Interviewer: The target is a HEPN domain-containing protein from an unclassified Mesorhizobium.

Target sequence: MDYDLRIKKAMAEAEEKAWEALAGYKFIMFGYHASRWVNYKNLLGEHRANPFFLMVDMAQKKVNSWSS

Starting nanobody, numbered sequentially: QVQLVESGGGVVQAGGSLRLSCAASGSTSNILGMAWYRQAPGNVRRLVAAIKAGNGNKNYEDSVRGRFTISRDNAENTVSLQMNSLKPEDTAIYYCNVVQIDPRTDDLIESWGQGTQVTVSS

Modelled complex:
């Protein structure tokens, strides 16, 4: 069957659920769904921007400032 | 669900080779893909290589492309990682990963092995 279609559907669901969890301050569930998204993106092998990259960028900048 | 057992880790000199193996047992139907991840001390777990079950397409992290080869034996539900030209920066715990469809819920589920240590000395 079309395995890529099943993976893409699961990625879209994970992204949606991650946003919903984050919006509700459910950080454990956000982490769960965001890591599902990453795993499925890695399996597809297609280039796709992580939808949460702006938050990661902000966090990296904050953490990097601790050493300077 | 599936149980995953990694093997083949160890200590090797830079430039050497290792072959990791991961055997899947239990409920092995509806596997969509298998992968190897690694986690170095102080870092997050990151993809090394993945292989899709249907078409066998492979995906590699840039730093291992040309040196590592992922392969799958469908008959034995085994995924392997041939690691050549090893470098000290390849030192990590390597984890096996399987993505499959849960037939009860029709959702995708992920299974992870316990990990196997690879140490590359200079």
């Amino acid at each position: 069957m079309d395995y890529d279609l099943r993976i893409k559907k699961a990625m879209a669901e994970a992204e949606e659920k991650a946003w919903e969890a984050l919006a509700g301050y459910k950080f454990i569930m956000f982490g769960y769904h965001a890591s599902r998204w990453v795993n499925y993106k890695n399996l597809l092998g297609e280039h796709r921007a992580n939808p949460f990259f702006l938050m990661v960028d902000m966090a990296q900048k904050k953490v990097n400032s601790w050493s300077s | 669900q599936v149980q995953l057992v990694e093997s083949g880790g160890g200590v090797v000199q830079a430039g050497g080779s290792l072959r990791l193996s991961c055997a899947a047992s239990g409920s092995t139907s509806n596997i969509l893909g298998m992968a190897w991840y690694r986690q170095a001390p102080g870092n997050v777990r990151r993809l090394v290589a993945a292989i899709k079950a249907g078409n066998g397409n492979k995906n590699y992290e840039d730093s291992v492309r040309g040196r590592f080869t992922i392969s799958r034996d469908n008959a034995e539900n085994t995924v392997s990682l041939q690691m050549n030209s090893l470098k000290p920066e390849d030192t990590a715990i390597y984890y096996c990963n399987v993505v499959q469809i849960d037939p009860r819920t029709d959702d995708l589920i992920e299974s992870w092995g316990q990990g196997t240590q690879v140490t590359v000395s200079s």

Designer: Every structure and effect here comes from a computed prediction of the interface, not from measurement.

Interviewer: Nanobody Leu108, in CDR3, packs against target Ile7, Ala10 and Tyr40, with a backbone hydrogen bond to Tyr40. Would p.Leu108Asn be worth keeping?

Designer: No, predicted binding declines sharply. Asparagine hydrogen-bonds to target Arg6 but loses the Ile7 contact and the backbone bond. A polar amide probably suits this largely nonpolar patch poorly.

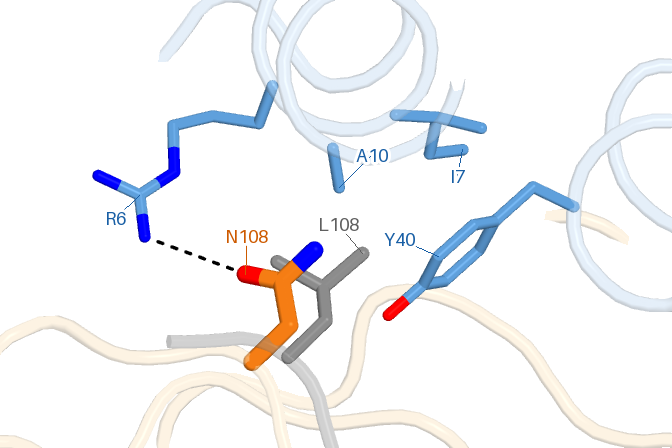
The p.Leu108Asn substitution beside target Arg6, Ile7, Ala10 and Tyr40, with the old side chain gray, the new one orange and target residues blue. Throughout, dashed lines are the polar contacts of just the one model drawn; some don't hold up in repeat predictions, and the text doesn't count them.

Interviewer: Now p.Leu108Val comes with p.Lys58Thr, at a CDR2 lysine making no lasting target contact. Is predicted binding preserved, improved or reduced?

Designer: Improved, and this variant becomes the template, the design that further substitutions build on. Valine rests on target Ala10 and Tyr40, while Thr58 stays out of contact. A compact nonpolar group may fit better at 108, though neither substitution is tested alone.

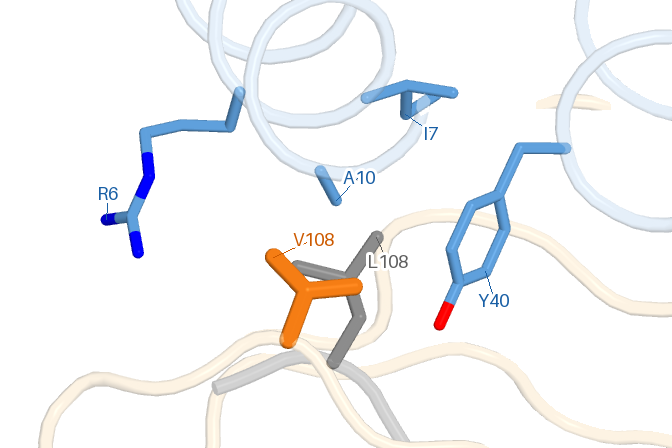
The p.Leu108Val substitution with target Arg6, Ile7, Ala10 and Tyr40.

Interviewer: CDR3 Asp107 has no stable target contact in this template. The claim is that p.Asp107Gly would impair recognition. True?

Designer: Not true; predicted recognition stays steady, and the template is unchanged. Glycine makes no contact either, so this side chain seems to contribute little.

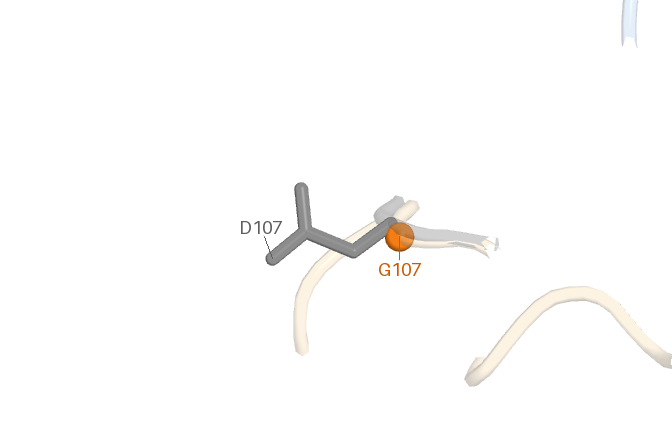
The p.Asp107Gly substitution, with no target residue near enough to draw.

Interviewer: CDR3 Glu110 only grazes target Arg36, Asn39 and Tyr40. With p.Glu110Pro, would the nanobody hold on more firmly?

Designer: Yes, more firmly in the prediction, so proline joins the template. It packs against target Arg36, and nanobody Val108 gains a backbone hydrogen bond to that arginine, although Asp107 now sits near the like-charged target Glu13. Proline may steady the loop, or shedding a poorly engaged charge may be what helps.

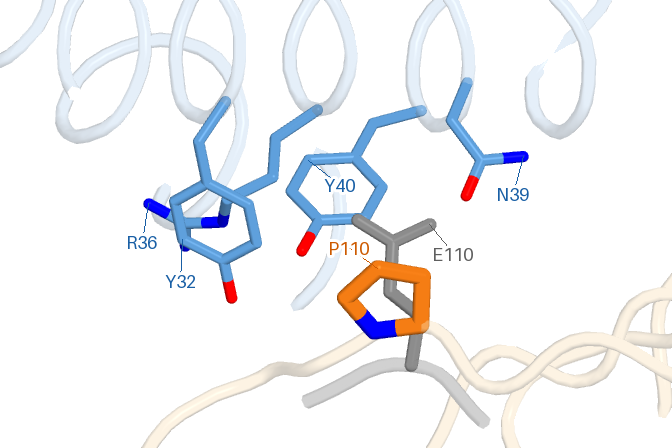
The p.Glu110Pro substitution with target Tyr32, Arg36, Asn39 and Tyr40.

Interviewer: Gly33, in CDR1, hardly reaches target Leu43. Is the p.Gly33Phe variant predicted to bind more strongly?

Designer: No, it appears to bind more weakly and is dropped. The ring reaches target Ile7 and Leu43, but nanobody Ala50 and Lys52 lose their packing on Leu43, and framework Tyr37 loses its hydrogen bond to target Asn42. Glycine probably leaves room for the target helix to settle against those neighbors.

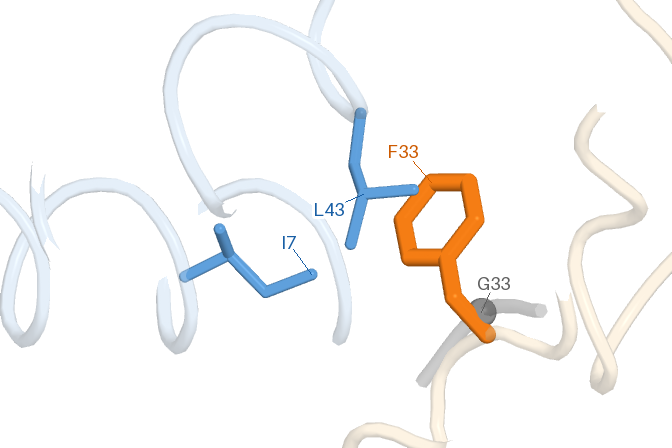
The p.Gly33Phe substitution with target Ile7 and Leu43.

Interviewer: At the same glycine, take p.Gly33Lys, together with p.Ile31Leu, whose CDR1 isoleucine brushes target Tyr3. Is that neutral for binding?

Designer: No, it is predicted to be highly detrimental, with no reliable bound arrangement. A long, charged side chain beside target Leu43 is a plausible cause, but Leu31 could contribute.

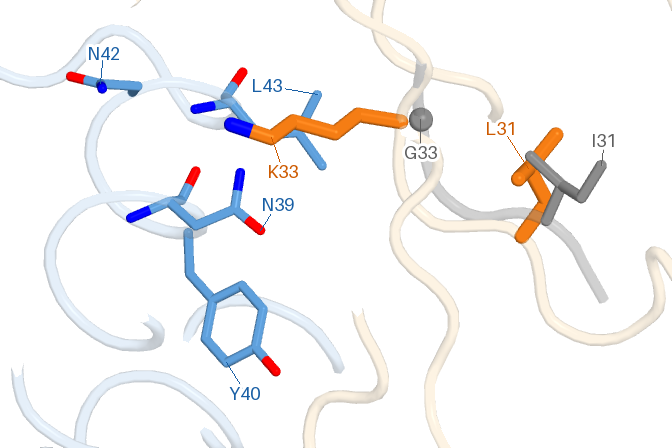
The p.Gly33Lys and p.Ile31Leu variant laid onto the earlier pose, with target Asn39, Tyr40, Asn42 and Leu43.

Interviewer: The template's Val108 packs on target Ala10 and Tyr40, and its backbone bonds to Arg36 and Tyr40. If p.Val108Ile were adopted, would it be worth keeping?

Designer: No, predicted binding falls steeply. Isoleucine adds contact with target Arg6, but the backbone bond to Arg36 disappears. The extra carbon may nudge the loop out of place, though the contacts hardly explain so large a drop.

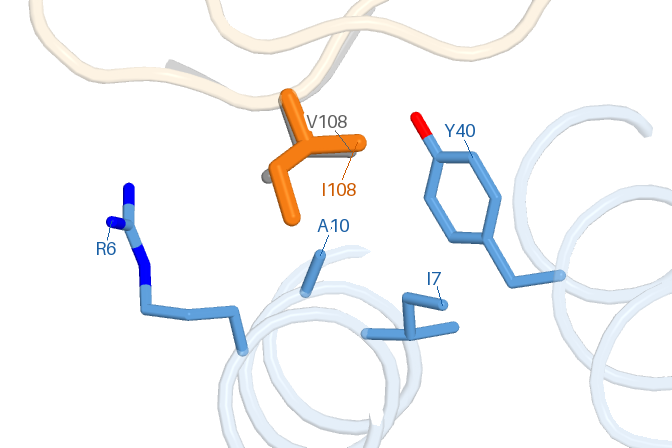
The p.Val108Ile substitution with target Arg6, Ile7, Ala10 and Tyr40.

Interviewer: In CDR3, Ile101 lies against target Met1 and Arg6, and Ile109 skims Tyr40. Is binding preserved, improved or reduced following p.Ile101Thr and p.Ile109Pro?

Designer: Greatly reduced in the prediction, and the nanobody shifts position. Thr101 only grazes target Ala10 and Tyr40, while Pro109 meets target Ile28 and Tyr32. Nanobody Asp106 loses its salt bridge and backbone bond to target Arg6. Either lost nonpolar bulk or a constrained backbone could be rearranging the loop.

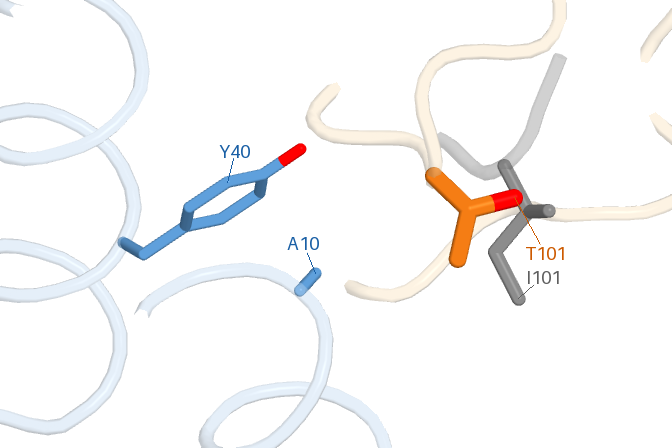
The p.Ile101Thr substitution with target Ala10 and Tyr40, the old nanobody laid onto the new pose.

Interviewer: CDR1 Leu32 packs on target Tyr3 and Ile7, and CDR3 Asn97 hydrogen-bonds to target Asn39. Is it true that p.Leu32Met with p.Asn97His would impair recognition?

Designer: True, predicted recognition is severely impaired, and no convincing complex emerges. Flexible methionine may fit less snugly, or histidine may crowd target Asn39; the pair cannot tell us which.

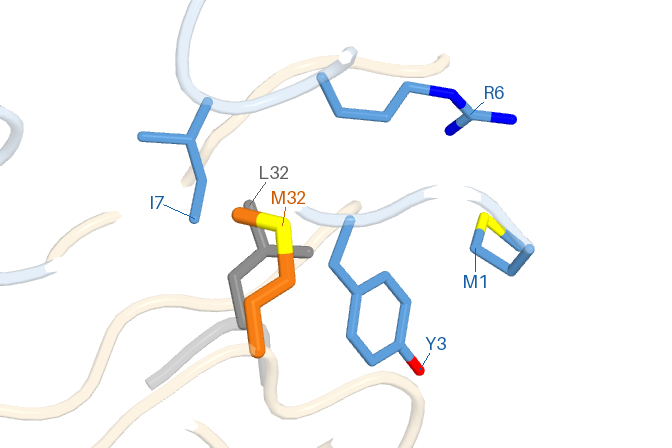
The p.Leu32Met substitution with target Met1, Tyr3, Arg6 and Ile7.

Interviewer: Asn97 changes again in p.Asn97Thr, alongside p.Gly54Trp, where the CDR2 glycine just reaches target Tyr3. Would the hold be firmer?

Designer: No, it is predicted to be about as firm, so the template stands. Tryptophan covers target Tyr3, Asp4 and Ile7, but both position 97 and nanobody Tyr37 lose their hydrogen bonds to target Asn39. Gains and losses may cancel, or both may be minor.

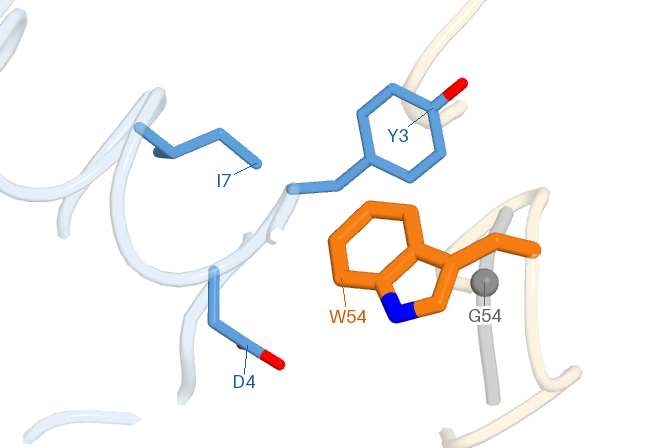
The p.Gly54Trp substitution with target Tyr3, Asp4 and Ile7.

Interviewer: Neighboring Ala53 in the nanobody rests on target Tyr3. Is the p.Ala53Gln variant predicted to bind more strongly?

Designer: No, it appears comparable and is not kept. Glutamine touches the same tyrosine, and its added length apparently finds nothing more to grip.

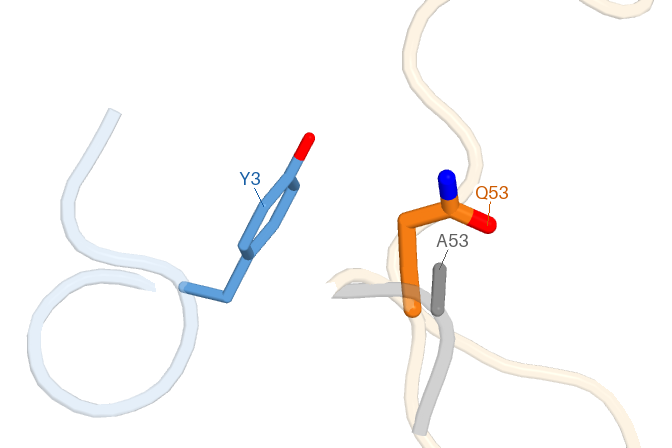
The p.Ala53Gln substitution with target Tyr3.

Interviewer: CDR3 Val99 packs on target Tyr40 and Leu43, while Ile109 has only a light contact with Tyr40. Is p.Val99Ile with p.Ile109Tyr a neutral change?

Designer: No, it is predicted to be beneficial, and both enter the template. Ile99 keeps valine's contacts and adds target Asn39, while nanobody Lys52 gains packing on target Leu44 and a bond to its backbone. Tyr109 still only skims Tyr40. Fuller packing at 99 is a plausible explanation, but it is not isolated.

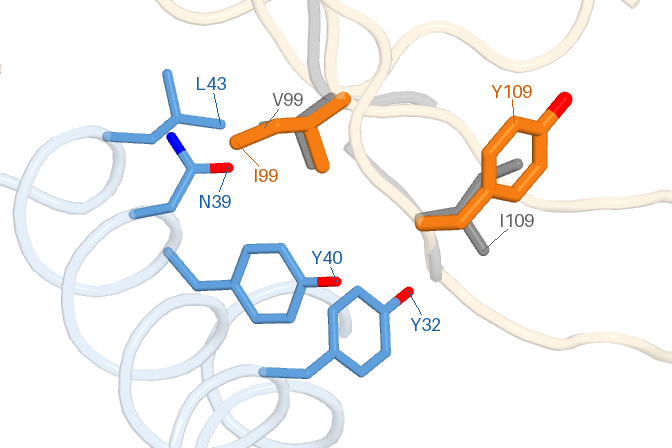
The p.Val99Ile and p.Ile109Tyr substitutions with target Tyr32, Asn39, Tyr40 and Leu43.

Interviewer: Consider reversing one of those with p.Ile99Val, plus p.Asp107Asn at the aspartate near target Glu13. Would that be worth adopting?

Designer: No, predicted binding declines. The like-charge pairing is gone, but so are the contact from 99 to target Asn39, nanobody Lys52's packing on target Leu44 and nanobody Asp106's backbone bond to target Arg6. Since 107 tolerated glycine earlier, this hints that Ile99 matters, without proving it.

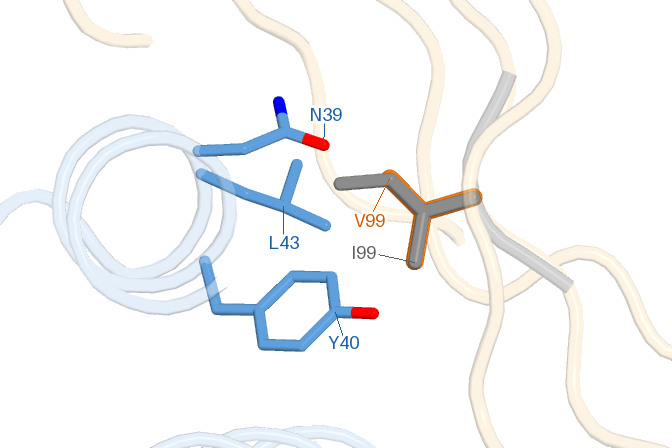
The p.Ile99Val substitution with target Asn39, Tyr40 and Leu43.

Interviewer: Nanobody Pro110 leans on target Arg36. Is binding preserved, improved or reduced following p.Pro110Ser?

Designer: Preserved, by prediction, and proline stays. Serine trades the Arg36 contact for a hydrogen bond to target Asn39. The ring seems dispensable, so the earlier gain may owe more to removing glutamate.

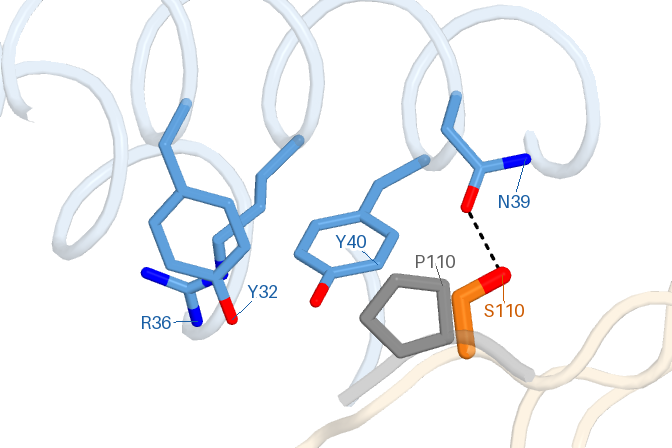
The p.Pro110Ser substitution with target Tyr32, Arg36, Asn39 and Tyr40.

Interviewer: Nanobody Val108 still sits against target Ala10 and Tyr40. Suppose I say p.Val108Tyr would impair recognition. True?

Designer: True, and heavily so in the prediction, which finds no dependable placement for the nanobody. The aromatic ring is probably too large for a site where even isoleucine fares badly.

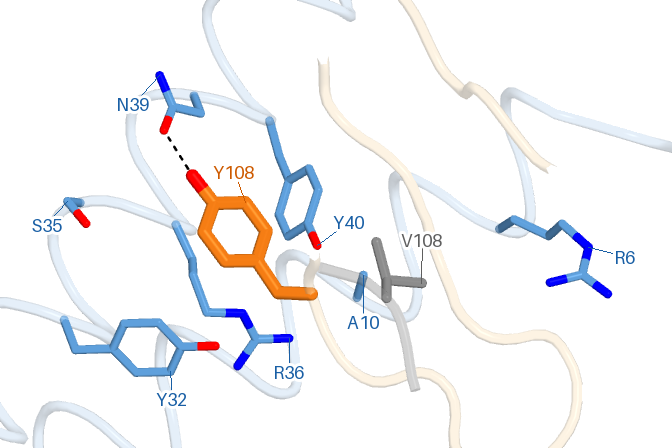
The p.Val108Tyr substitution with target Arg6, Ala10, Tyr32, Ser35, Arg36, Asn39 and Tyr40.

Interviewer: Nanobody Gly33 grazes target Leu43, and Ile101 packs on target Met1 and Arg6. With p.Gly33Val and p.Ile101Glu, would the grip be firmer?

Designer: No, it is predicted to be far less firm. Glu101 forms a salt bridge with Arg6 but loses Met1. Val33 contacts Leu43, while nanobody Tyr37, Ala50 and Lys52 lose the same contacts as with Phe33. That repetition suggests crowding at 33, though glutamate may add to the cost.

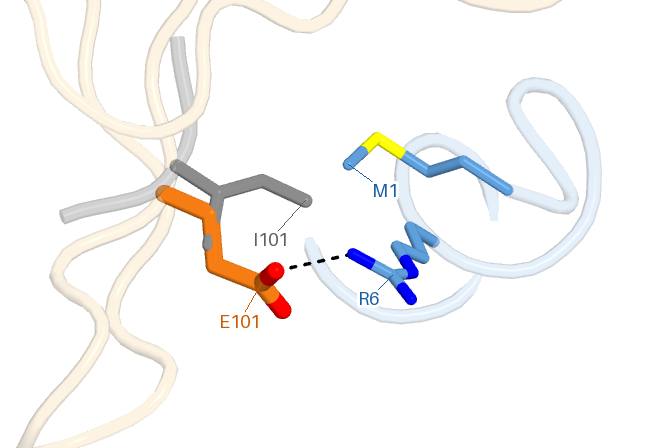
The p.Ile101Glu substitution with target Met1 and Arg6.

Interviewer: Next, p.Ile101Gly removes that isoleucine side chain, and p.Ala50Val changes a CDR2 alanine packed on target Leu43. Is stronger binding predicted?

Designer: No, it appears much weaker. Gly101 scarcely reaches target Arg6, which bonds to different parts of the CDR3 backbone. Val50 still touches Leu43, but nanobody Asn59 loses its hold on target Asn42 and Gly45. A looser loop and crowding at 50 could both contribute.

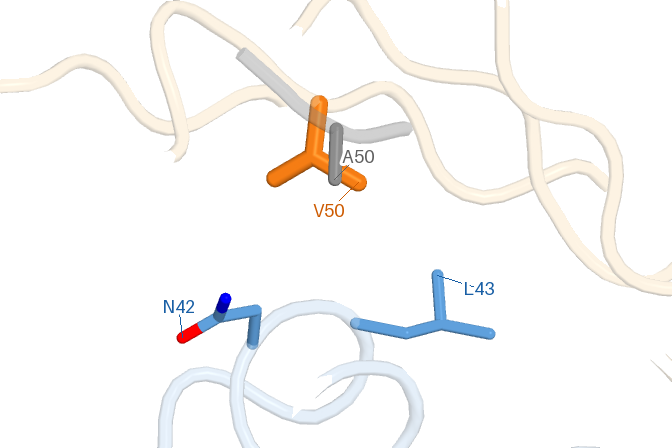
The p.Ala50Val substitution with target Asn42 and Leu43.

Interviewer: Nanobody Leu32 now packs on target Tyr3, Arg6 and Ile7. CDR2 Asn59 bonds to the backbone of target Asn42 and touches Gly45. Is p.Leu32Asp with p.Asn59Leu neutral?

Designer: No, it is predicted to be very detrimental, leaving no credible binding pose. Aspartate puts a charge into a largely nonpolar contact, and leucine's side chain cannot hydrogen-bond. Either might be responsible.

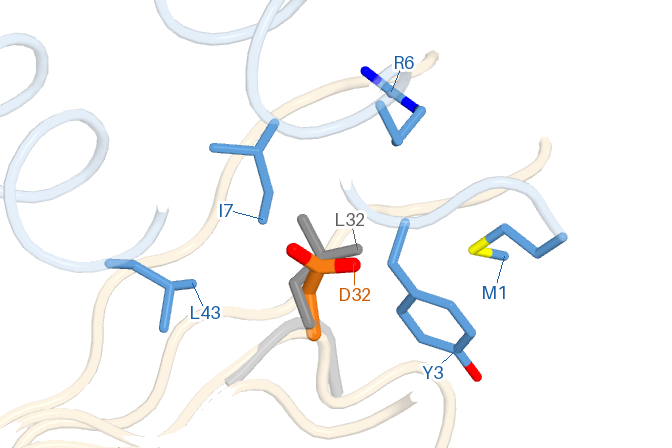
The p.Leu32Asp substitution with target Met1, Tyr3, Arg6, Ile7 and Leu43, the variant laid onto the earlier pose.

Interviewer: Nanobody Tyr109 brushes target Tyr40, and Pro110 rests on target Arg36. Would p.Tyr109Phe with p.Pro110Ala be worth keeping?

Designer: Not especially; predicted binding barely changes. Phe109 skims target Tyr40, and Ala110 lightly touches Asn39 and Tyr40. Neither the hydroxyl nor the proline ring seems essential.

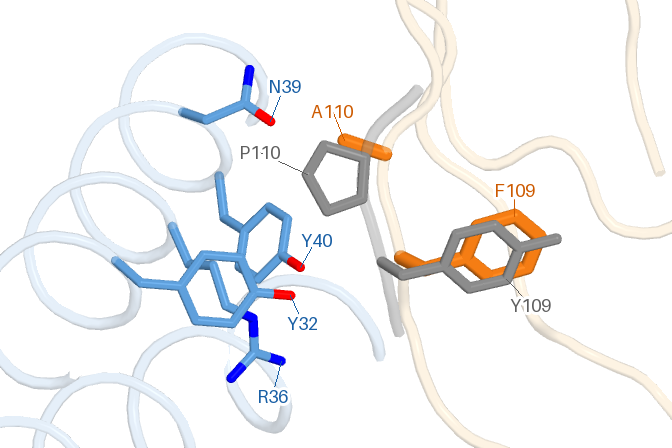
The p.Pro110Ala and p.Tyr109Phe substitutions with target Tyr32, Arg36, Asn39 and Tyr40.

Interviewer: Which design comes out best?

Designer: The template carrying p.Lys58Thr, p.Val99Ile, p.Leu108Val, p.Ile109Tyr and p.Glu110Pro. It is predicted to bind far better than the starting nanobody, with a confidently modelled interface.

Final sequence: QVQLVESGGGVVQAGGSLRLSCAASGSTSNILGMAWYRQAPGNVRRLVAAIKAGNGNTNYEDSVRGRFTISRDNAENTVSLQMNSLKPEDTAIYYCNVIQIDPRTDDVYPSWGQGTQVTVSS

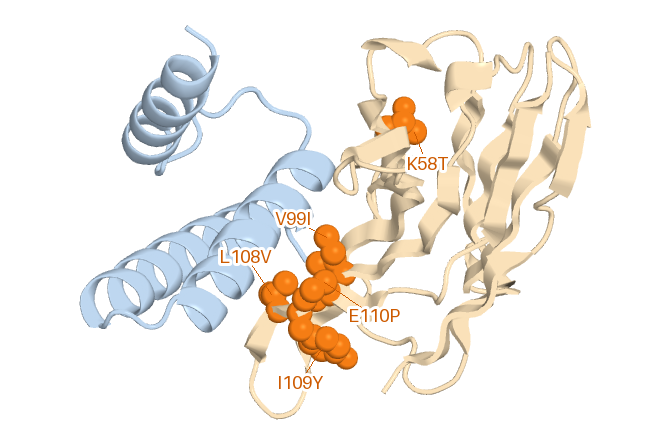
The final complex, with the target pale blue, the nanobody pale orange and side chains that differ from the start as orange spheres.

Interviewer: What does this target want from a binder?

Designer: The predictions favor closely sized nonpolar side chains against its helices: Val108 on target Ala10 and Tyr40, and Ile99 on target Asn39, Tyr40 and Leu43. They also support keeping Leu32 and Ile101 around target Arg6, and small Ala50 beside target Leu43, although those three only ever change in paired substitutions.

The favored design surrounds this packing with polar contacts. Nanobody Lys52 and Asp106 form salt bridges with target Asp4 and Arg6 respectively, while nanobody Tyr37, Asn59 and Asn97 hydrogen-bond around target Asn39 and Asn42. Nanobody positions 53 and 107 look tolerant, and 110 accepts proline, serine or alanine.

The predictions argue against replacing nanobody Gly33, against asparagine or anything larger than valine at 108, and against glutamate at 110. A new contact offers little here when it displaces the neighboring ones.